Biochemist: The target is a bacterial DUF6876 domain-containing protein, with this sequence: MTDKAYATALEIYNNNTGSEHLYKRDCCPSMIYTDGVMDFAEILNAHWLIDMVYSYMYKVVENYNQTKDYFYVVQIAVKQNNQGYFEIYHEGYVNGEYNEHISVVKQKIPFIDLPFNIEEKITKYKFFLELNSENPLSFVFMLPREH

The starting design is a 94-residue minibinder: SLVEEALERFQRGEAKNLAEALGMAVKEAFPDEPNLNVAYNSRSGVVVFVLKGGEEAEEIKKLIVEALEELIEKVEDEEQREKLKALKEVVEEQ

Here is the predicted structure of the unmutated complex.
Amino acid sequence: MTDKAYATALEIYNNNTGSEHLYKRDCCPSMIYTDGVMDFAEILNAHWLIDMVYSYMYKVVENYNQTKDYFYVVQIAVKQNNQGYFEIYHEGYVNGEYNEHISVVKQKIPFIDLPFNIEEKITKYKFFLELNSENPLSFVFMLPREH
Amino acid sequence: SLVEEALERFQRGEAKNLAEALGMAVKEAFPDEPNLNVAYNSRSGVVVFVLKGGEEAEEIKKLIVEALEELIEKVEDEEQREKLKALKEVVEEQ
């Protein structure tokens, strides 16, 4: 990937400050996603990411039922060799002490075709996954500036 | 077989690499398996197997590993072989 491809990814993040549409898959009612996530998937050929989040929603719902933590971060990390990982994590109290990184899912991905910043060893793409206050029983998968 | 289907899909240009083609073949072979999900985007080159455990998922895992081993032996492209090896390692760790 090139500096231009990474700049395109940054523009997707910067330009999506709110969403006009919400999208869902009929088979998977537990999650809806925003224009920004759709842009990311379409422009960066990354619908596999939406598939992955759907695949792990059962763990997110399970964790929500146990902890009542309703705000999660979805992260894709990519190295310059195109290897990396997918993670879903949240913050919260563990035994009375605040923990900023409680992992729910972490899975290695042997090949990620996403742009990377040549100035860094690892490029991270973060998304938010938050319980929908307007329509409970579903989560909203979004870019940070759409929050 | 999963290998034959993967090779045919790759030859037809449906996938960017053989690993992705195998993912499509697995998804088609086991479309209703609740403990298996396959994450991919046509021609992205990215494929992830989500194996949730259980007896049936373990049997499918073995079939995926066996298919990867066969593809690794057959493929002439070293870049493809390395991707298949990396995928096999990840699947085996699940």
């Amino acid at each position: 990937m090139t500096d231009k491809a990474y700049a395109t990814a940054l523009e997707i993040y910067n330009n999506n400050t709110g969403s006009e549409h919400l999208y869902k898959r009929d088979c998977c009612p537990s999650m809806i996603y925003t224009d920004g996530v759709m842009d990311f998937a379409e422009i960066l050929n990354a619908h596999w990411l939406i598939d992955m989040v759907y695949s792990y929603m059962y763990k997110v719902v399970e964790n929500y039922n146990q902890t009542k933590d309703y705000f999660y971060v979805v992260q894709i990390a990519v190295k310059q060799n195109n290897q990396g990982y997918f993670e879903i994590y949240h913050e919260g109290y563990v035994n009375g002490e605040y923990n900023e990184h409680i992992s729910v899912v972490k899975q290695k991905i042997p090949f990620i075709d996403l742009p990377f910043n040549i100035e860094e060893k690892i490029t991270k793409y973060k998304f938010f996954l938050e319980l929908n206050s307007e329509n409970p029983l579903s989560f909203v998968f979004m870019l940070p500036r759409e929050h | 077989s999963l290998v034959e289907e993967a090779l045919e899909r790759f030859q037809r240009g449906e996938a960017k690499n053989l690993a992705e083609a195998l993912g499509m073949a697995v998804k088609e072979a086991f479309p209703d398996e609740p403990n298996l999900n396959v994450a991919y985007n046509s021609r992205s080159g990215v494929v992830v197997f989500v194996l949730k455990g259980g007896e049936e998922a373990e049997e499918i895992k073995k079939l995926i590993v066996e298919a990867l081993e066969e593809l690794i032996e057959k493929v002439e492209d070293e870049e493809q072989r390395e991707k298949l090896k990396a995928l096999k390692e990840v699947v085996e760790e699940q």

Where does it sit?

Structural biologist: Two binder strands and a helix cover the target's helical face around Trp48, Met52 and Ser55, and its strand and loop from Gln107 to Asp113. All structures and outcomes here are computed, not measured. Residues are the binder's unless I assign them to the target.

Biochemist: What happens with N41Q and G45Y?

Structural biologist: Asn41, in the first strand, hydrogen-bonds to target Asn45 and His47; Gly45, in the second, grazes target Phe111. Predicted affinity is much lower, and the binder cannot be placed reliably. Either larger side chain might crowd the interface.

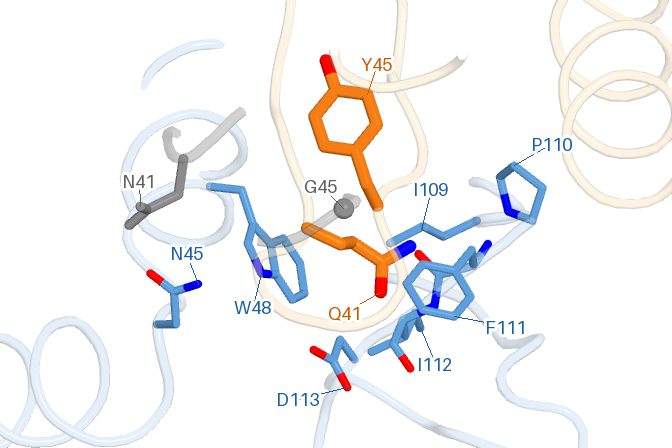
N41Q and G45Y overlaid on the parent pose, with old side chains gray, new ones orange, and target residues including Asn45, Trp48 and Phe111 blue. In every panel, a dashed line is a polar contact in that particular model; the discussion ignores those that don't recur across predictions.

Biochemist: And A39W with Y40K?

Structural biologist: In the first strand, Ala39 rests against target Asp51 and Met52, while Tyr40 skims target Trp48 and Asp51. This variant is expected to be a much weaker binder. Its placement is uncertain; tryptophan may be too bulky against the target helix.

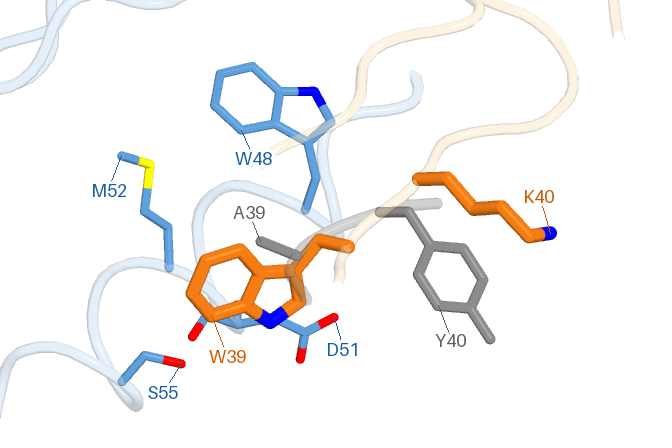
A39W and Y40K beside target Trp48, Asp51 and Met52.

Biochemist: What about K16N and K83A?

Structural biologist: Loop residue Lys16 forms a salt bridge with target Asp113, and Lys83, in the fourth helix, lies against target Phe111. Predicted binding is greatly reduced, with no dependable arrangement. Losing the charge pair or lysine's long hydrocarbon stem could be responsible.

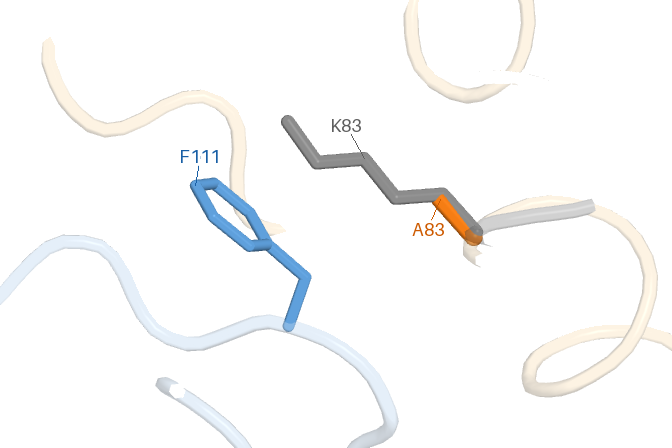
K83A overlaid on the parent pose, beside target Phe111.

Biochemist: How do F49K and K52S fare?

Structural biologist: Phe49, in the second strand, hydrogen-bonds through its backbone to target Gln107; loop residue Lys52 contacts target Tyr58. The pair is expected to hurt badly, and docking is unresolved. Lysine might unsettle the strand, while serine may fall short of the tyrosine.

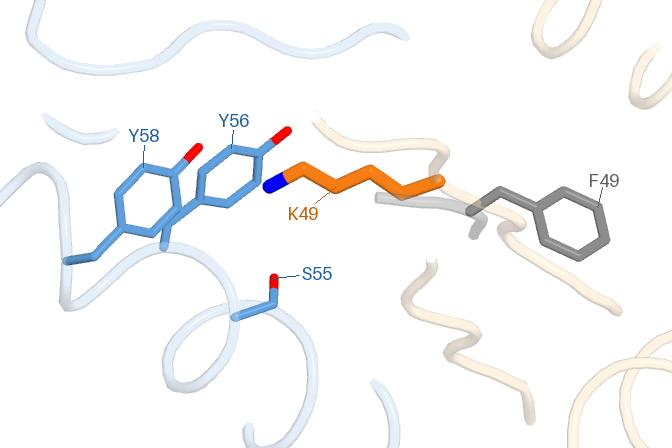
F49K with target Ser55, Tyr56 and Tyr58.

Biochemist: And N37D with S42A?

Structural biologist: Asn37, in the first strand, hydrogen-bonds to target Ser55; loop residue Ser42 brushes target Asn45. Predicted binding is improved, and this becomes the parent sequence. Asp37 keeps the bond, Ala42 has no persistent contact, and Lys52 gains a hydrogen bond to target Ser55's backbone. Ala39 trades target Met52 for Trp48, against which Asn41 stops packing. A carboxylate may accept serine's hydrogen bond better, though neither substitution is isolated.

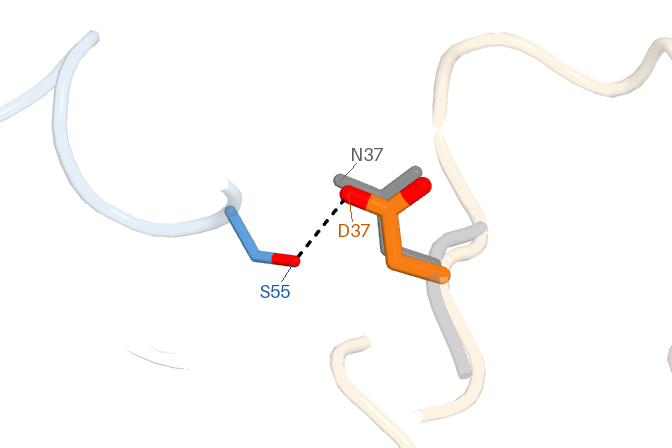
N37D beside target Ser55.

Biochemist: What do R43H and V48F do?

Structural biologist: Loop residue Arg43 contacts target Asn45; Val48, in the second strand, nestles against target Met52 and Ile109. Predicted affinity is far lower. His43 only grazes target Asn45 and Asp113, Phe48 loses target Ile109, and Phe49's backbone bond disappears, although Ala19 reaches target Phe111. The larger ring may pry the binder and target strands apart.

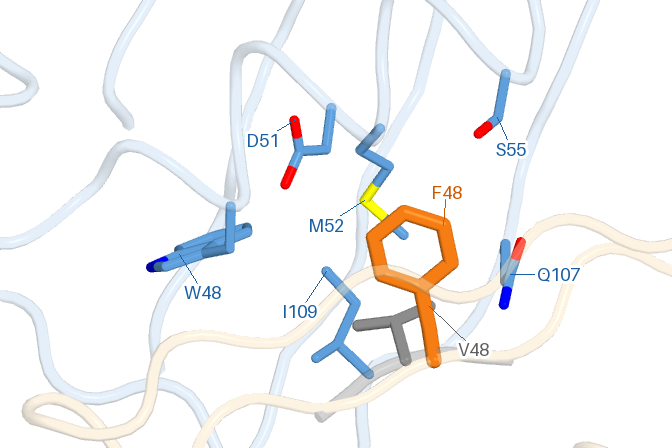
V48F among target Met52, Gln107 and Ile109.

Biochemist: What about A39K with L87Y?

Structural biologist: Ala39 now touches target Trp48 and Asp51; Leu87, in the fourth helix, meets target Pro110. Predicted binding is sharply reduced. Lys39 keeps only the aspartate, and Tyr87 retains the proline. Glu89 gains a salt bridge to target Lys108, but Val46 and Val48 lose target Ile112 and Ile109, respectively. Lost hydrophobic packing may outweigh the gain.

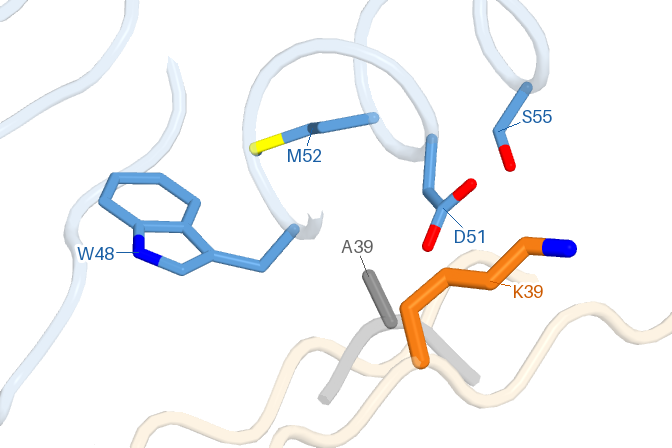
A39K beside target Trp48, Asp51 and Met52.

Biochemist: And D37E with K83A?

Structural biologist: Asp37 hydrogen-bonds to target Ser55, and Lys83 leans on target Phe111. The variant is expected to be a far weaker binder, with no trustworthy placement. Glutamate may overshoot the serine, but K83A appears in another losing pair and could suffice.

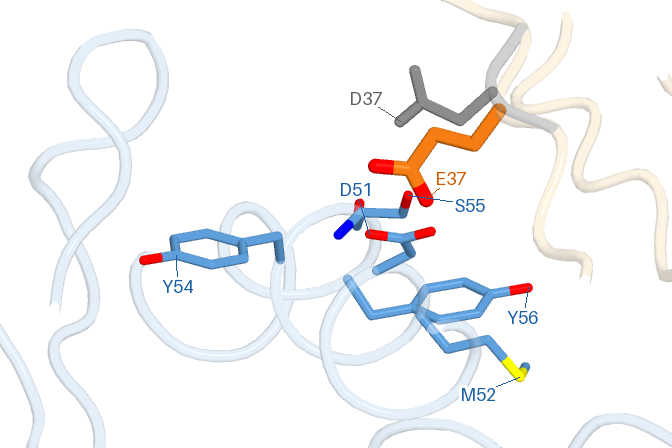
D37E overlaid on the parent pose, near target Tyr54, Ser55 and Tyr56.

Biochemist: How do A39M and R43E fare?

Structural biologist: Ala39 contacts target Trp48 and Asp51, and Arg43 target Asn45. Predicted affinity is higher, so both substitutions join the parent sequence. Met39 lies across target Asp51 and Met52, while Glu43 only brushes target Asn45. Asn41 gains a hydrogen bond to that asparagine's backbone, and Ser44 settles against target Asp113, although Val46 loses target Ile112 and Glu93 its salt bridge with target Lys108. Flexible, nonpolar methionine plausibly fills space along the helix, but Glu43 may contribute.

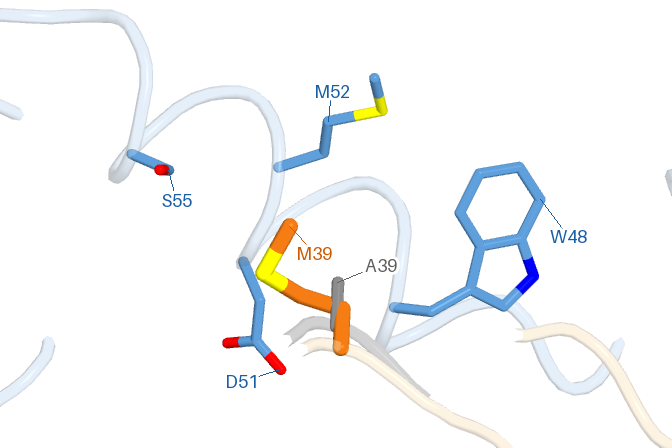
A39M beside target Trp48, Asp51 and Met52.

Biochemist: What happens with S44K and Q94L?

Structural biologist: Ser44, in the loop between the strands, hydrogen-bonds to target Asp113; terminal Gln94 skims target Tyr56 and Gln107. Predicted binding is greatly reduced, and the binder's position is uncertain. Despite its complementary charge, lysine may not fit where serine does.

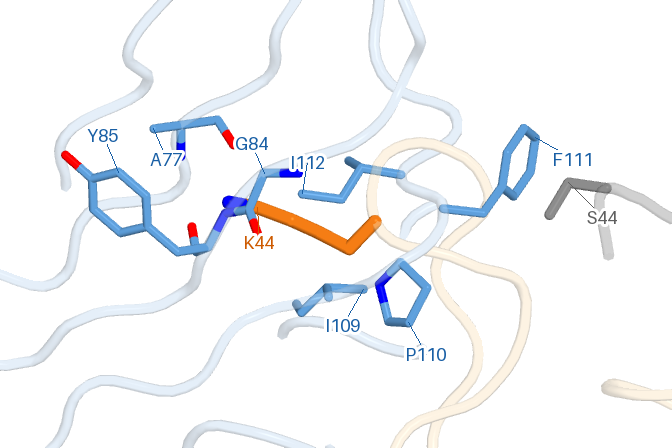
S44K overlaid on the parent pose, with target Tyr85, Pro110 and Phe111.

Biochemist: And S44K with E59R?

Structural biologist: Ser44 has that same bond, while Glu59, in the third helix, makes no lasting target contact. Predicted affinity is much lower, again without a reliable complex. Suspicion falls on the shared S44K.

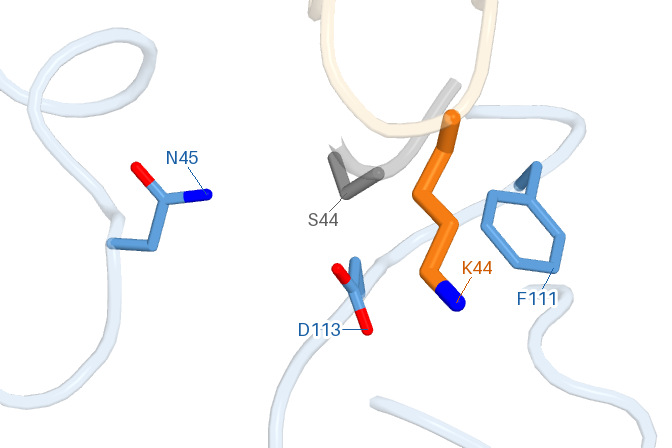
S44K near target Asn45, Phe111 and Asp113.

Biochemist: What about S44K with K83Q?

Structural biologist: Ser44 meets target Asp113, and Lys83 target Phe111. This is expected to hurt severely, and docking stays ambiguous. Three different pairings now implicate Lys44, though losing Lys83 could also matter.

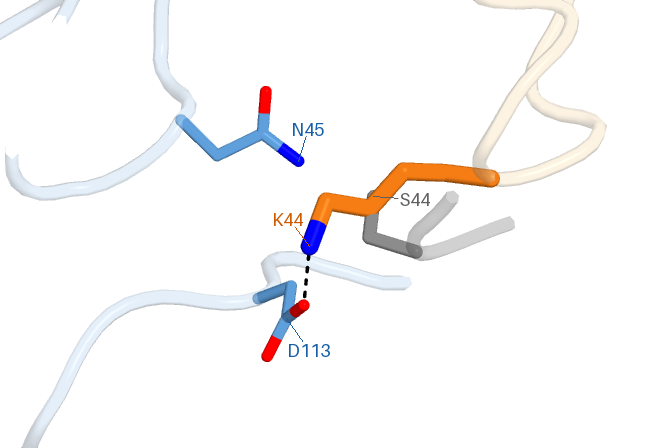
S44K near target Asn45 and Asp113.

Biochemist: What do N41Y and K83W do?

Structural biologist: Asn41 hydrogen-bonds to target Asn45's side chain and backbone; Lys83 touches target Phe111. The variant is expected to be a much weaker binder. Tyr41 instead rests on target His47, and Trp83 covers target Pro110 and Phe111. Ser44 loses its packing against target Asp113, and Val90 against target Pro110. Aromatic contact apparently cannot replace the lost bonds and close fit.

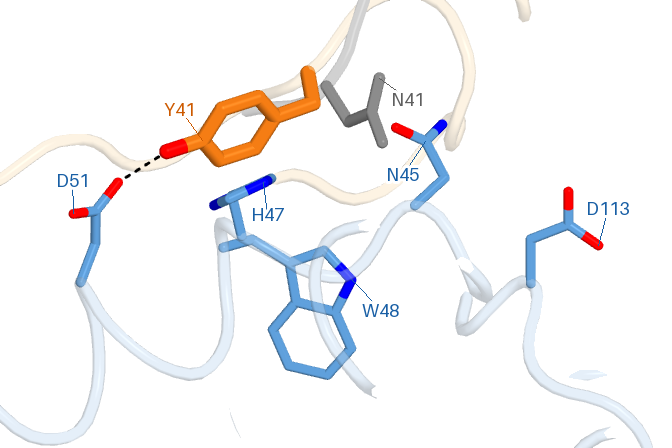
N41Y among target Asn45, His47 and Trp48.

Biochemist: And S44D with V90L?

Structural biologist: Ser44 bonds to target Asp113; Val90, in the fourth helix, sits against target Lys108 and Pro110. Predicted affinity is far lower, with no clear binding geometry. The two aspartates could repel, and leucine could crowd the target.

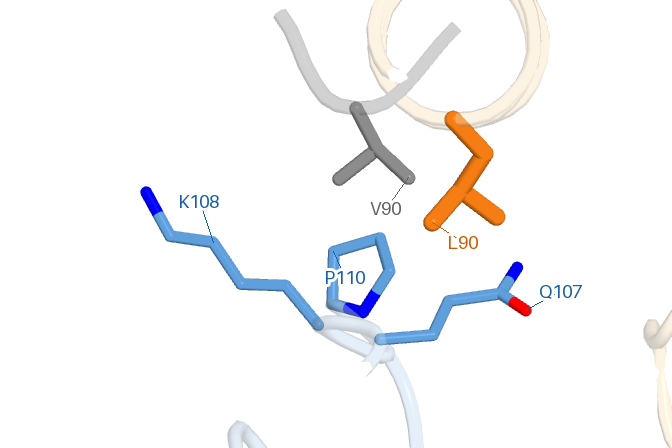
V90L beside target Gln107, Lys108 and Pro110.

Biochemist: How about M39Q and G45Y?

Structural biologist: Met39 spans target Asp51 and Met52; Gly45 lightly touches target Phe111. Predicted binding is heavily reduced, and the complex is poorly defined. Glutamine may be too polar here, but G45Y, now in two losing pairs, could equally explain it.

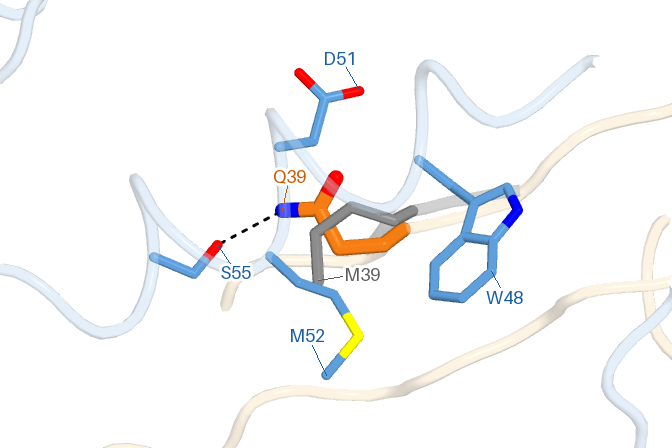
M39Q beside target Trp48, Asp51 and Met52.

Biochemist: What happens with D37Y and V50F?

Structural biologist: Asp37 bonds to target Ser55; Val50, in the second strand, contacts target Ser55 and Tyr56. The substitutions are expected to hurt greatly, and no convincing placement emerges. Two rings around the same serine may simply lack room.

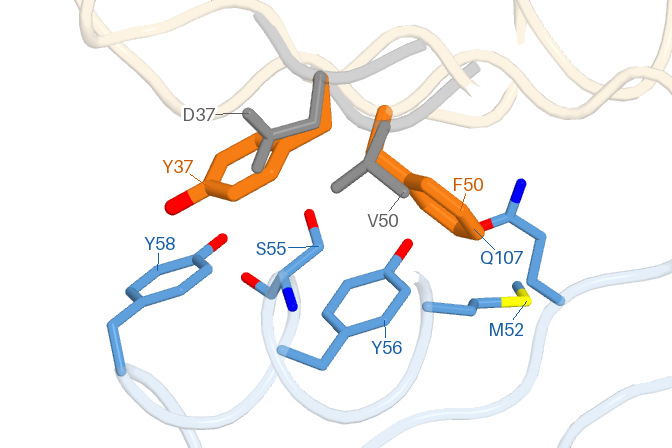
D37Y and V50F overlaid on the parent pose, near target Ser55, Tyr56 and Tyr58.

Biochemist: And M39Y with E93P?

Structural biologist: Met39 contacts target Asp51 and Met52; Glu93, in the fourth helix, now just grazes target Lys108. Predicted affinity is much lower, and the binder's orientation is unresolved. Tyrosine may be too bulky, like tryptophan, while proline may fray the helix end.

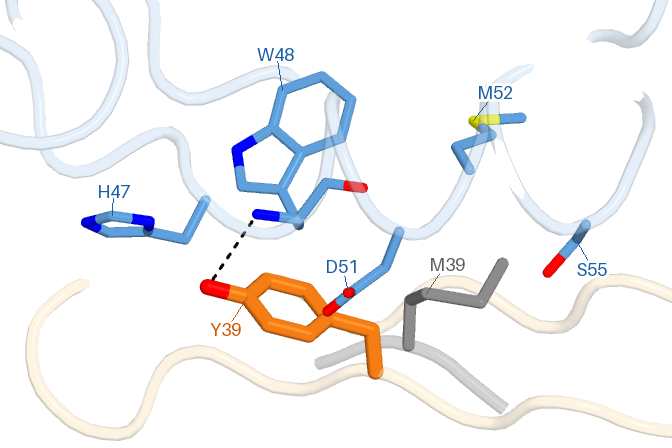
M39Y among target Trp48, Asp51 and Met52.

Biochemist: What about G45P and E93H?

Structural biologist: Gly45 brushes target Phe111, and Glu93 target Lys108. Predicted binding is greatly reduced. Pro45 contacts target Phe111 and Asp113, while His93 has no consistent partner. Glu43 and Ser44 now lie against target Asn45, but Asn41 loses its bond to that residue's backbone, Ser44 its packing against target Asp113, and Val46 its contact with target Phe111. Proline probably distorts a turn that suits glycine.

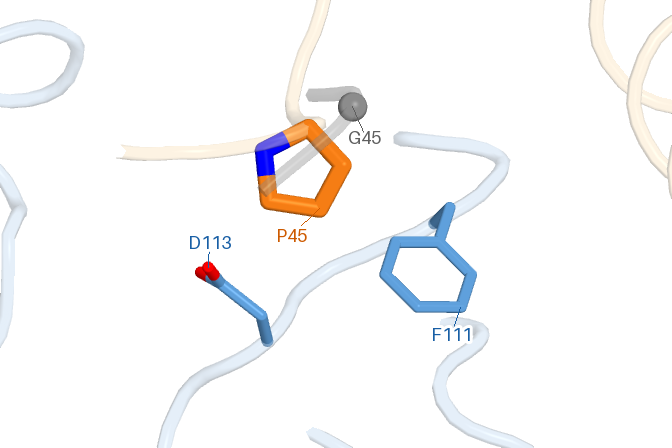
G45P beside target Phe111 and Asp113.

Biochemist: Which design comes out best overall?

Structural biologist: The one carrying N37D, A39M, S42A and R43E. Its interface is confidently modelled, and its predicted affinity is far higher than the starting design's. Its sequence is: SLVEEALERFQRGEAKNLAEALGMAVKEAFPDEPNLDVMYNAESGVVVFVLKGGEEAEEIKKLIVEALEELIEKVEDEEQREKLKALKEVVEEQ

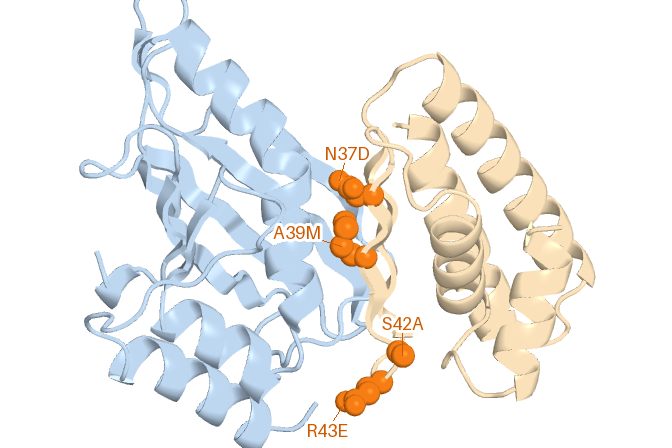
The final complex, with the target pale blue, the binder pale orange, and side chains that differ from the start as orange spheres.

Biochemist: So what does this target want from a binder?

Structural biologist: The predictions favor a closely fitting nonpolar center: flexible Met39 against target Asp51 and Met52, and compact Val46, Val48 and Val50 across target Trp48, Met52, Tyr56, Ile109 and Phe111. Around it, they favor short hydrogen-bonding side chains, with Asp37, Asn41 and Ser44 meeting target Ser55, Asn45 and Asp113, respectively. Phe49's backbone pairs with target Gln107, the long side chains of Lys52 and Lys83 reach target Tyr58 and Phe111, and aliphatic Ala86, Leu87 and Val90 cover target Pro110.

The substitutions all come in pairs, so individual preferences remain inferences. Still, the predictions favor keeping Gly45 and Lys83, and avoiding aromatic rings at binder positions 37, 39, 41, 48 and 50, lysine or glutamine at 39, and either charge at 44.